# Mutational analysis of a minibinder against a putative pre-16S rRNA nuclease

The target is a bacterial putative pre-16S rRNA nuclease.

Target sequence: MRVLGLDVGDRKIGISMSDSTQSIAQGLKVYRRISIEHDLEEVKNLAEEHTIKQIVIGLPKDLSGIVGKRARDVMAFAEQVEKYTQIPTTLWDERFSTNEANRVFELAQISHKKRKPFIDMIASQIILQGYLDAHQKK

Starting binder sequence: QKRSSGLSLARLIYLLMRAVENVPELLEEVKANVARKRAEDPNIFDDPEEYEAFLREFEAARRQ

Folding the sequences together gives this model.
């Protein structure tokens, strides 16, 4: 069974999914947000298609670790996701995920044009991978 | 305050390779550029053996 990872932005949601052993976060897609109703239906459809047992959503605290308006909006979205899908939904600290995605592309010398379609998806992979690594039995 | 996700550079590169694995030209570009950076700076990874293990895992998964 798999875990779904979400990087929730204003206009897009980066989506990742674990492998069946919950060891590695794989990119799934970047979803363009339409409305709360369409967004929740998209998450539910992906969760059913892939037999998702848990959803992890990045919590975008500000850089000092304080929960601001963006983080509160994401917390409200996570509550709606859990209610709509009936799948356990967890928030995970992701203050730096997009910055780290850009930095790894810069190390790999990949142009901004080439990275653009992947940046939000990789940000969700970073969020999900952090969760998976912290919750694996060792 | 926390400055990063806690993921190693090797892990981040592995996630990048997994994300672009279905775009062959981009995957090969990533692999070539990382290899060049590593040749230029052998200490770029805190744990080079971690990176080597991820590379072996990545290539093993693709041979199936």
């Amino acid at each position: 069974m798999r875990v779904l990872g979400l990087d929730v932005g204003d206009r897009k949601i980066g989506i990742s999914m674990s492998d069946s052993t919950q060891s590695i976060a794989q990119g799934l897609k970047v979803y363009r947000r339409i409305s709360i109703e369409h967004d929740l239906e998209e998450v539910k459809n992906l969760a059913e298609e892939h037999t998702i047992k848990q959803i992890v959503i990045g919590l975008p605290k500000d850089l000092s670790g304080i929960v601001g308006k963006r983080a509160r909006d994401v917390m409200a979205f996570a509550e709606q996701v859990e209610k709509y899908t009936q799948i356990p939904t967890t928030l995970w600290d992701e203050r730096f995920s997009t910055n780290e995605a850009n930095r790894v592309f810069e190390l790999a010398q990949i142009s901004h044009k080439k990275r653009k379609p992947f940046i939000d998806m990789i940000a969700s992979q970073i969020i999900l991978q952090g969760y998976l690594d912290a919750h694996q039995k060792k | 305050q926390k400055r990063s996700s806690g993921l190693s550079l090797a892990r981040l590169i592995y996630l990048l390779m997994r994300a672009v694995e279905n775009v062959p030209e981009l995957l090969e570009e990533v692999k070539a550029n990382v290899a060049r950076k590593r040749a230029e700076d052998p200490n770029i990874f805190d744990d080079p053996e971690e990176y080597e293990a991820f590379l072996r895992e990545f290539e093993a998964a693709r041979r199936q």

All structures and mutational effects described here come from computation, not from experiment.

## The surface around target L107

The K37R mutant is predicted to perform on par with the starting design, which remains the baseline. In binder helix 2, K37 rests against target Q109, whereas arginine forms a hydrogen bond to the backbone of target L107. The exchange appears to be an even trade.

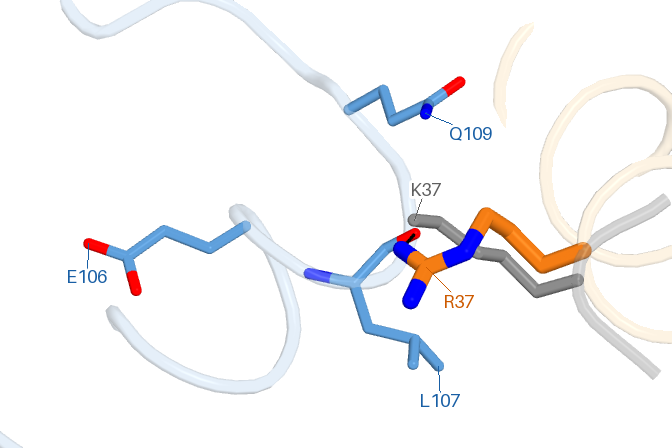
K37R beside target E106, L107 and Q109, with the old side chain in gray, the new one in orange and target residues in blue. Here and below, any dashes link polar atoms that lie close in one sampled model; some don't hold up in repeat predictions, and the text doesn't count them.

With I13Y+I44V introduced, predicted affinity rises, and this mutant becomes the baseline. Binder I13 in helix 1 lies against target V104 and L107, and loop residue I44 against L107, but their replacements only graze the target. Meanwhile, binder V34 gains contact with target L107 and A108, and binder F45 with L107. This repacking may explain the gain, although neither mutation can be credited alone.

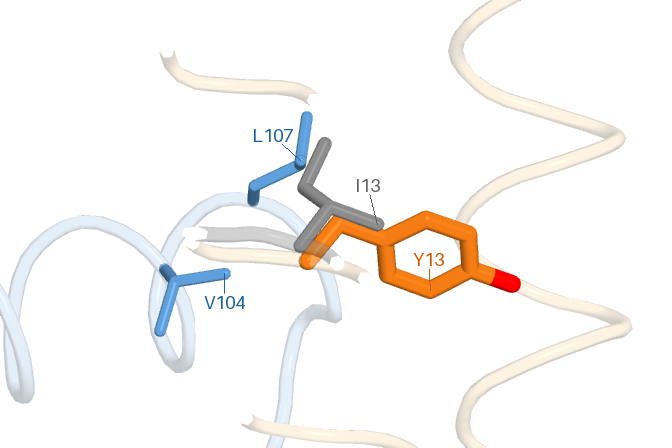
I13Y with target V104 and L107.

L9F registers a drop in predicted affinity and is discarded. In binder helix 1, leucine contacts target L107, while phenylalanine also reaches R103 and V104. Binder N33, however, loses its packing against target Q109, so the larger ring may disturb the fit elsewhere.

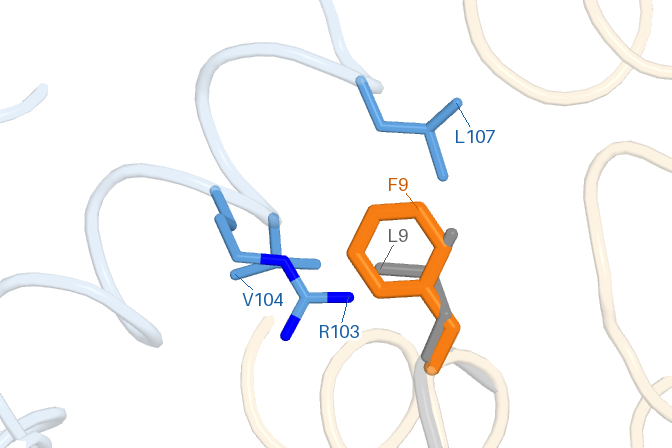
L9F with target R103, V104 and L107.

## Helix 2 and target residues A108 to K114

As a result of Y13K+E29K, much predicted affinity is lost, and the baseline stands. Binder Y13 only brushes target V104, but E29 in helix 2 lies against target I110 and forms a salt bridge with K114. The mutant cannot be placed reliably on the target, so its contacts are unknown. Repulsion between binder K29 and target K114 is a plausible contributor.

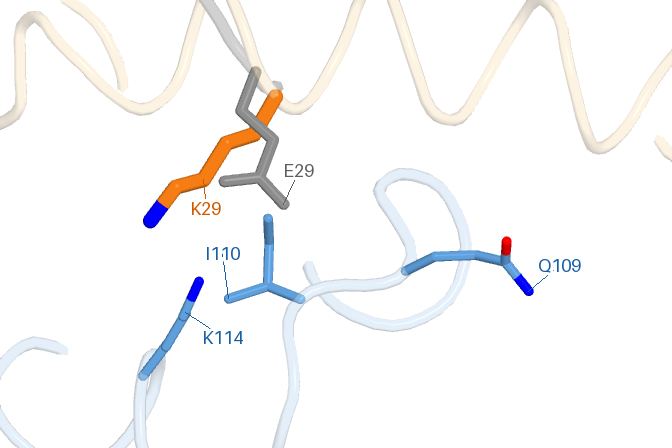
E29K with target Q109, I110 and K114.

When R3L+N33K is introduced into the baseline, modelled binding declines, and neither mutation is kept. Binder loop position 3 makes only marginal contact near target F96 with either side chain. In helix 2, K33 still lies against target A108 and Q109, but its hydrogen bond goes to the backbone of Q109 instead of A108. Binder S5 also loses its backbone hydrogen bond to target E100. The effects of the two mutations cannot be separated.

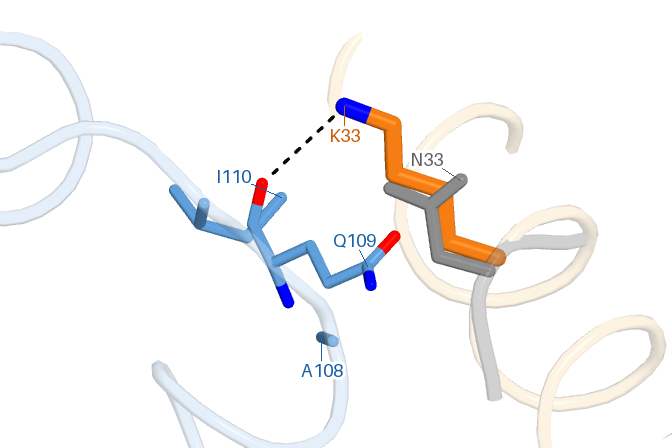
N33K with target A108, Q109 and I110.

## The surface around target I24, F118 and I122

The A19G mutant is predicted to outperform the baseline and replaces it. In binder helix 1, alanine sits against target I122, whereas glycine lightly touches G27, M121, I122 and Q125. Binder L15 exchanges packing on target Q125 for A25, binder L16 reaches target I122, and binder R18 reaches target Q26. Removing the methyl group probably lets the helix settle closer, outweighing both glycine's low helix propensity and a lost backbone hydrogen bond between binder S5 and target E100.

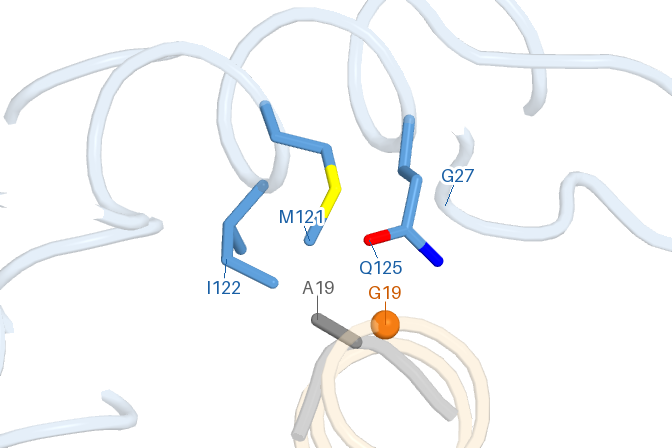
A19G with target G27, M121, I122 and Q125.

With Y14A+V30L introduced, predicted affinity falls sharply, and the pair is dropped. Alanine in binder helix 1 cannot maintain the contact of Y14 with target I24. In helix 2, V30 fits against target A108 and I110, but leucine only skims A108, and binder V34 loses target L107 and A108. Hydrophobic packing thus suffers on both helices, and either mutation could be responsible.

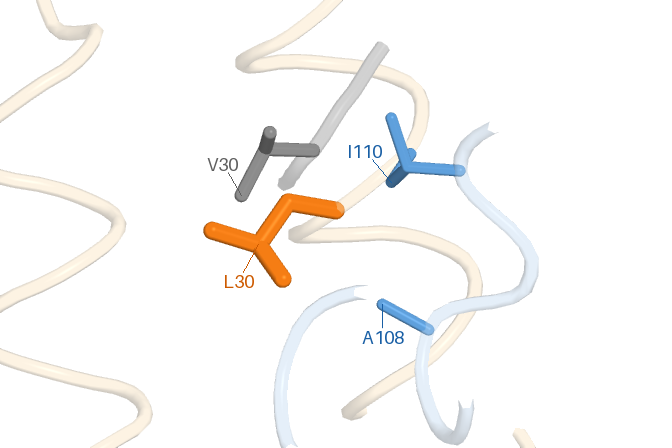
V30L with target A108 and I110.

For V23I+K37L, computed affinity is down, leaving the baseline unchanged. Binder loop residue 23 contacts target F118 as either valine or isoleucine. In helix 2, L37 settles against target L107, which lysine only grazes. However, binder V20 loses target F118 and binder V34 loses target L107, suggesting that the new side chains displace their neighbours from these surfaces.

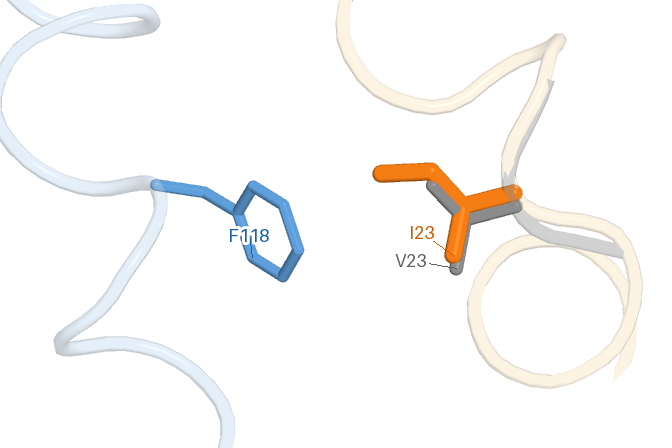
V23I with target F118.

## Helix 3 and the preceding loop

As a result of F54Y+A61R, predicted affinity is gained, and both mutations enter the baseline. These positions lie in binder helix 3 and make no consistent target contact before or after. Binder R18 gains a hydrogen bond to target Q26, but the contacts do not explain how the mutations produce the improvement.

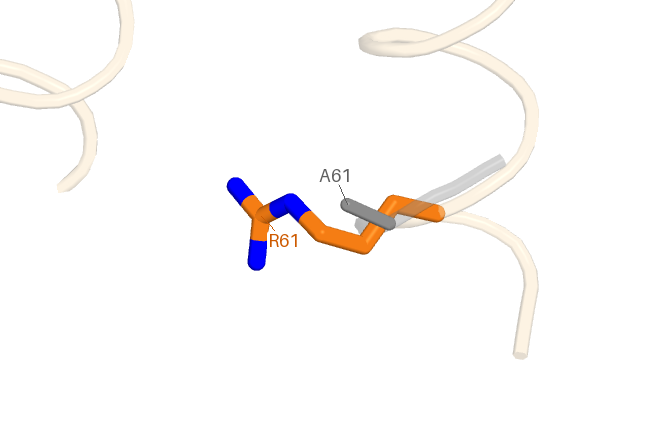
A61R, with no target residue near enough to be drawn.

When F45S is introduced, modelled binding declines steeply, so phenylalanine stays. This binder loop residue lies against target L107, and the small, polar serine makes no lasting contact. Although binder Y13 and R18 gain contacts, binder L7 and R11 lose target Q129, and binder L9 loses target R103. The ring probably both covers L107 and helps position the binder.

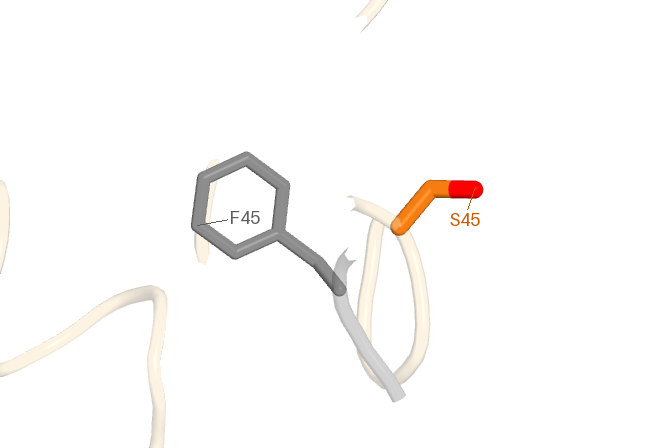
F45S, with the old binder superimposed on the new pose and no target residue near enough to be drawn.

## Helix 1 and its neighbouring contacts

L9V+R36K lowers predicted affinity and is not retained. Binder L9 now contacts target R103 and L107, while the shorter valine scarcely reaches L107. In helix 2, K36 gives up arginine's glancing contact with target Q109, and binder V34 also loses target L107. Together with L9F, this suggests that leucine is well sized for position 9, although R36K may share the cost.

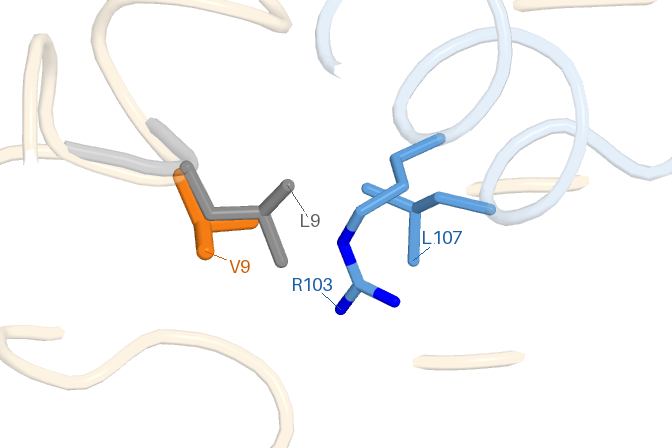
L9V with target R103 and L107.

The L15F+N33G mutant is predicted to perform far worse than the baseline and is set aside. Binder L15 nestles among target I24, A25, I126 and Q129. Phenylalanine keeps the backbone hydrogen bond to target Q125 but lies only against Q125 and Q129, and binder Y14 loses target I24. In helix 2, glycine removes the hydrogen bond from N33 to the target A108 backbone and most of its packing. Both changes plausibly contribute.

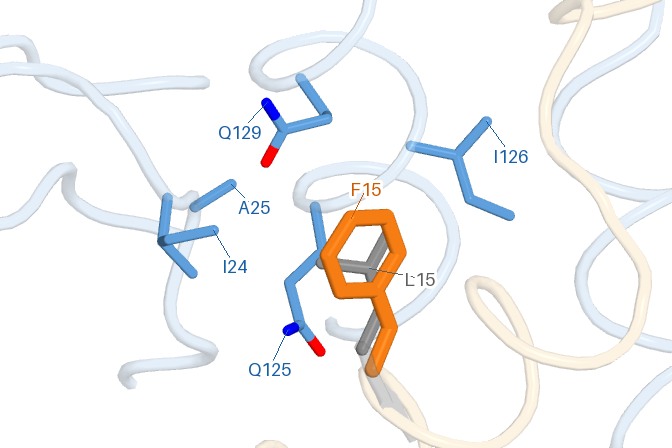
L15F with target I24, A25, Q125, I126 and Q129.

With M17F+G19A introduced, computed affinity falls markedly, and the baseline is kept. Binder position 17 has no stable target contact with either side chain. The restored A19 again meets target I122 while binder L16 loses it, and binder L9 and L12 lose target R103 and E100, respectively. This fits the idea that a methyl group at position 19 props the helix away, though an effect of M17F cannot be excluded.

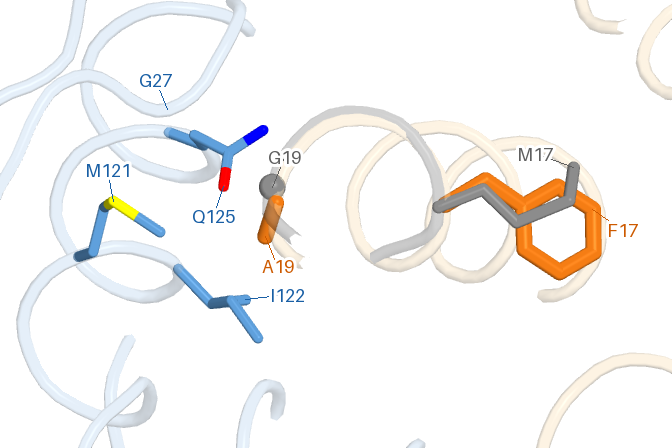
M17F+G19A with target G27, M121, I122 and Q125.

L9K+E29D shows a large drop in predicted affinity and is discarded. Lysine at binder position 9 loses leucine's contacts with target R103 and L107, perhaps because a positive charge suits neither neighbour. In helix 2, the shorter D29 preserves the salt bridge to target K114 but no longer lies against I110. Binder Y13 gains contacts at target L107 and A108, while packing against target E100 and Q129 is reduced.

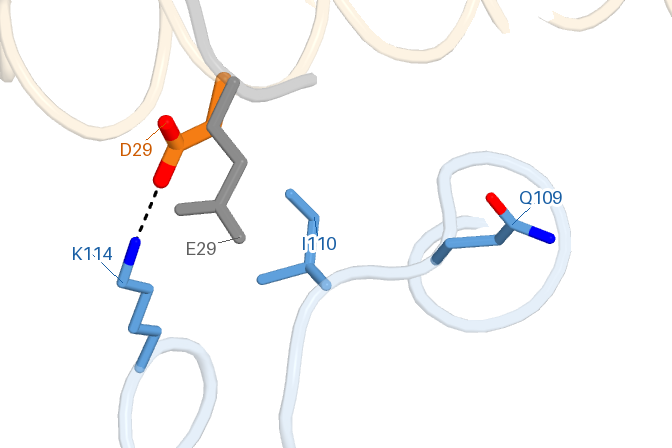
E29D with target Q109, I110 and K114.

As a result of L12S, predicted affinity is lost, so leucine is retained. Binder L12 in helix 1 spans target E100, V104 and I126, whereas serine reaches only V104. New packing of binder S5 against target E100 apparently cannot replace this hydrophobic bridge.

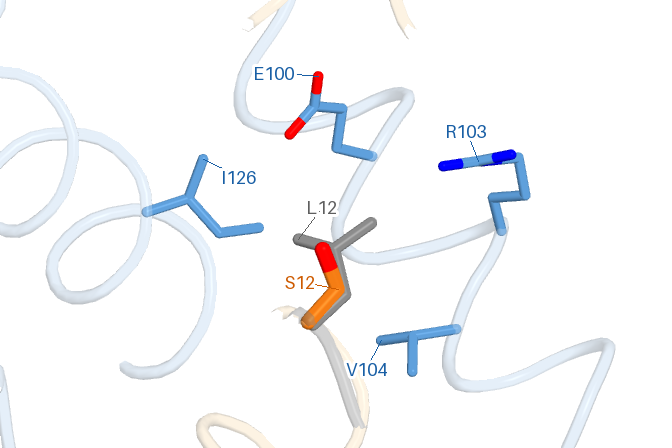
L12S with target E100, R103, V104 and I126.

When S5T is introduced, modelled binding holds steady, and the baseline keeps serine. In the binder's N-terminal loop, S5 forms backbone and side-chain hydrogen bonds to target E100, while threonine has no persistent contact. These bonds seem to add little, as is common where water competes for polar groups on a loop.

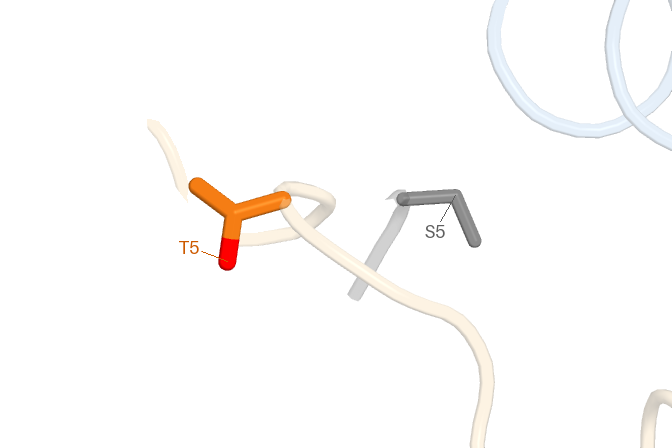
S5T, with the old binder overlaid on the new pose and no target residue close enough to show.

The Y14A+G19S mutant performs far worse than the baseline in the prediction and is not adopted. Serine at binder position 19 replaces glycine's light contacts with hydrogen bonds to target Q125 and the G27 backbone. However, binder A14 loses target I24, and binder L15 shifts from target A25 and I126 to Q125. Y14A also occurs in the much weaker modelled Y14A+V30L mutant, so the loss cannot be assigned to serine alone.

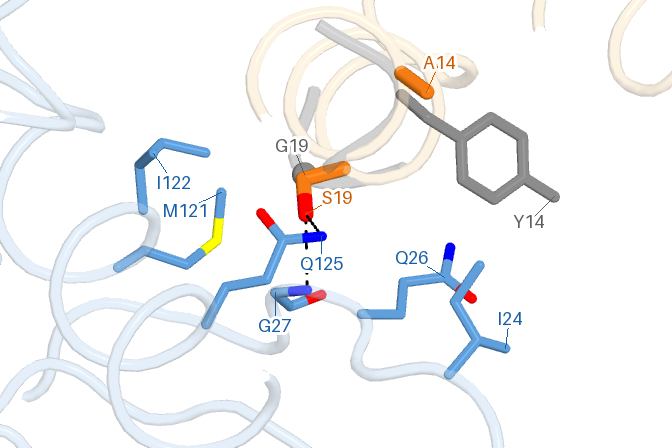
Y14A+G19S with target I24, Q26, G27, M121, I122 and Q125.

With R11L+F45P introduced, predicted affinity falls steeply, and neither mutation is carried forward. Leucine at binder position 11 still contacts target Q129 but cannot form arginine's salt bridge with D133. Proline in the binder loop loses target L107, as does binder V34. Given F45S, removal of the ring may be enough to explain the result, leaving the value of the salt bridge uncertain.

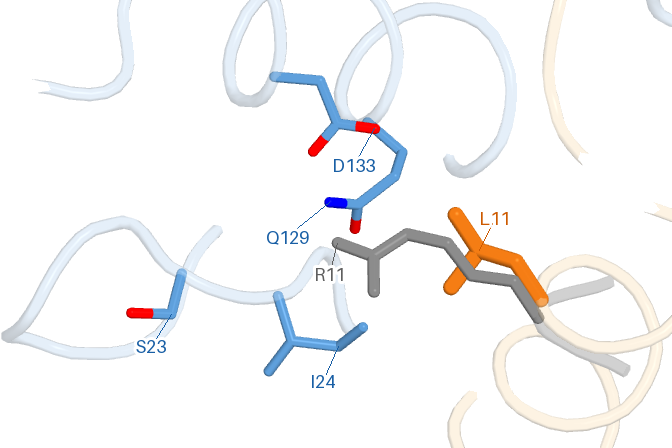
R11L with target S23, I24, Q129 and D133.

## The interface as a whole

The best design carries I13Y+A19G+I44V+F54Y+A61R. It is predicted to bind far better than the starting design, and its interface is modelled with confidence.

Final binder sequence: QKRSSGLSLARLYYLLMRGVENVPELLEEVKANVARKRAEDPNVFDDPEEYEAYLREFEARRRQ

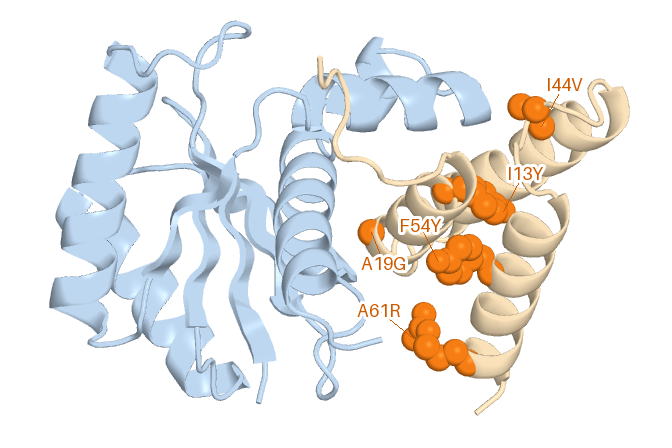
The final complex, with the target in pale blue, the binder in pale orange and side chains that differ from the start as orange spheres.

The predictions favor a closely fitted hydrophobic face on binder helix 1: L9 against target R103 and L107, L12 against V104 and I126, Y14 and L15 around I24, and L16 against V104, F105 and I122. Glycine is favored at binder position 19, where the helix passes target G27 and I122. Single mutations support leucine at positions 9 and 12, glycine at 19 and phenylalanine at 45, whereas the evidence for Y14 and L15 comes from paired mutations.

Beyond helix 1, the favored arrangement covers target L107, A108 and I110 with binder F45 and the compact V30 and V34, and target F118 with binder V20, V23 and L26. It retains binder E29 opposite target K114, binder R11 opposite target D133, and the hydrogen bond from binder N33 to the target A108 backbone, although none of these polar contacts is tested alone. Binder positions 5 and 37 tolerate conservative changes.

The predictions argue against polar or shortened side chains at the binder's hydrophobic anchors, against extra bulk at position 9 and, less certainly, against extra bulk at 15, 19 and 30 or a positive charge at 29. They tend to disfavor new contacts that come at the expense of neighbouring packing.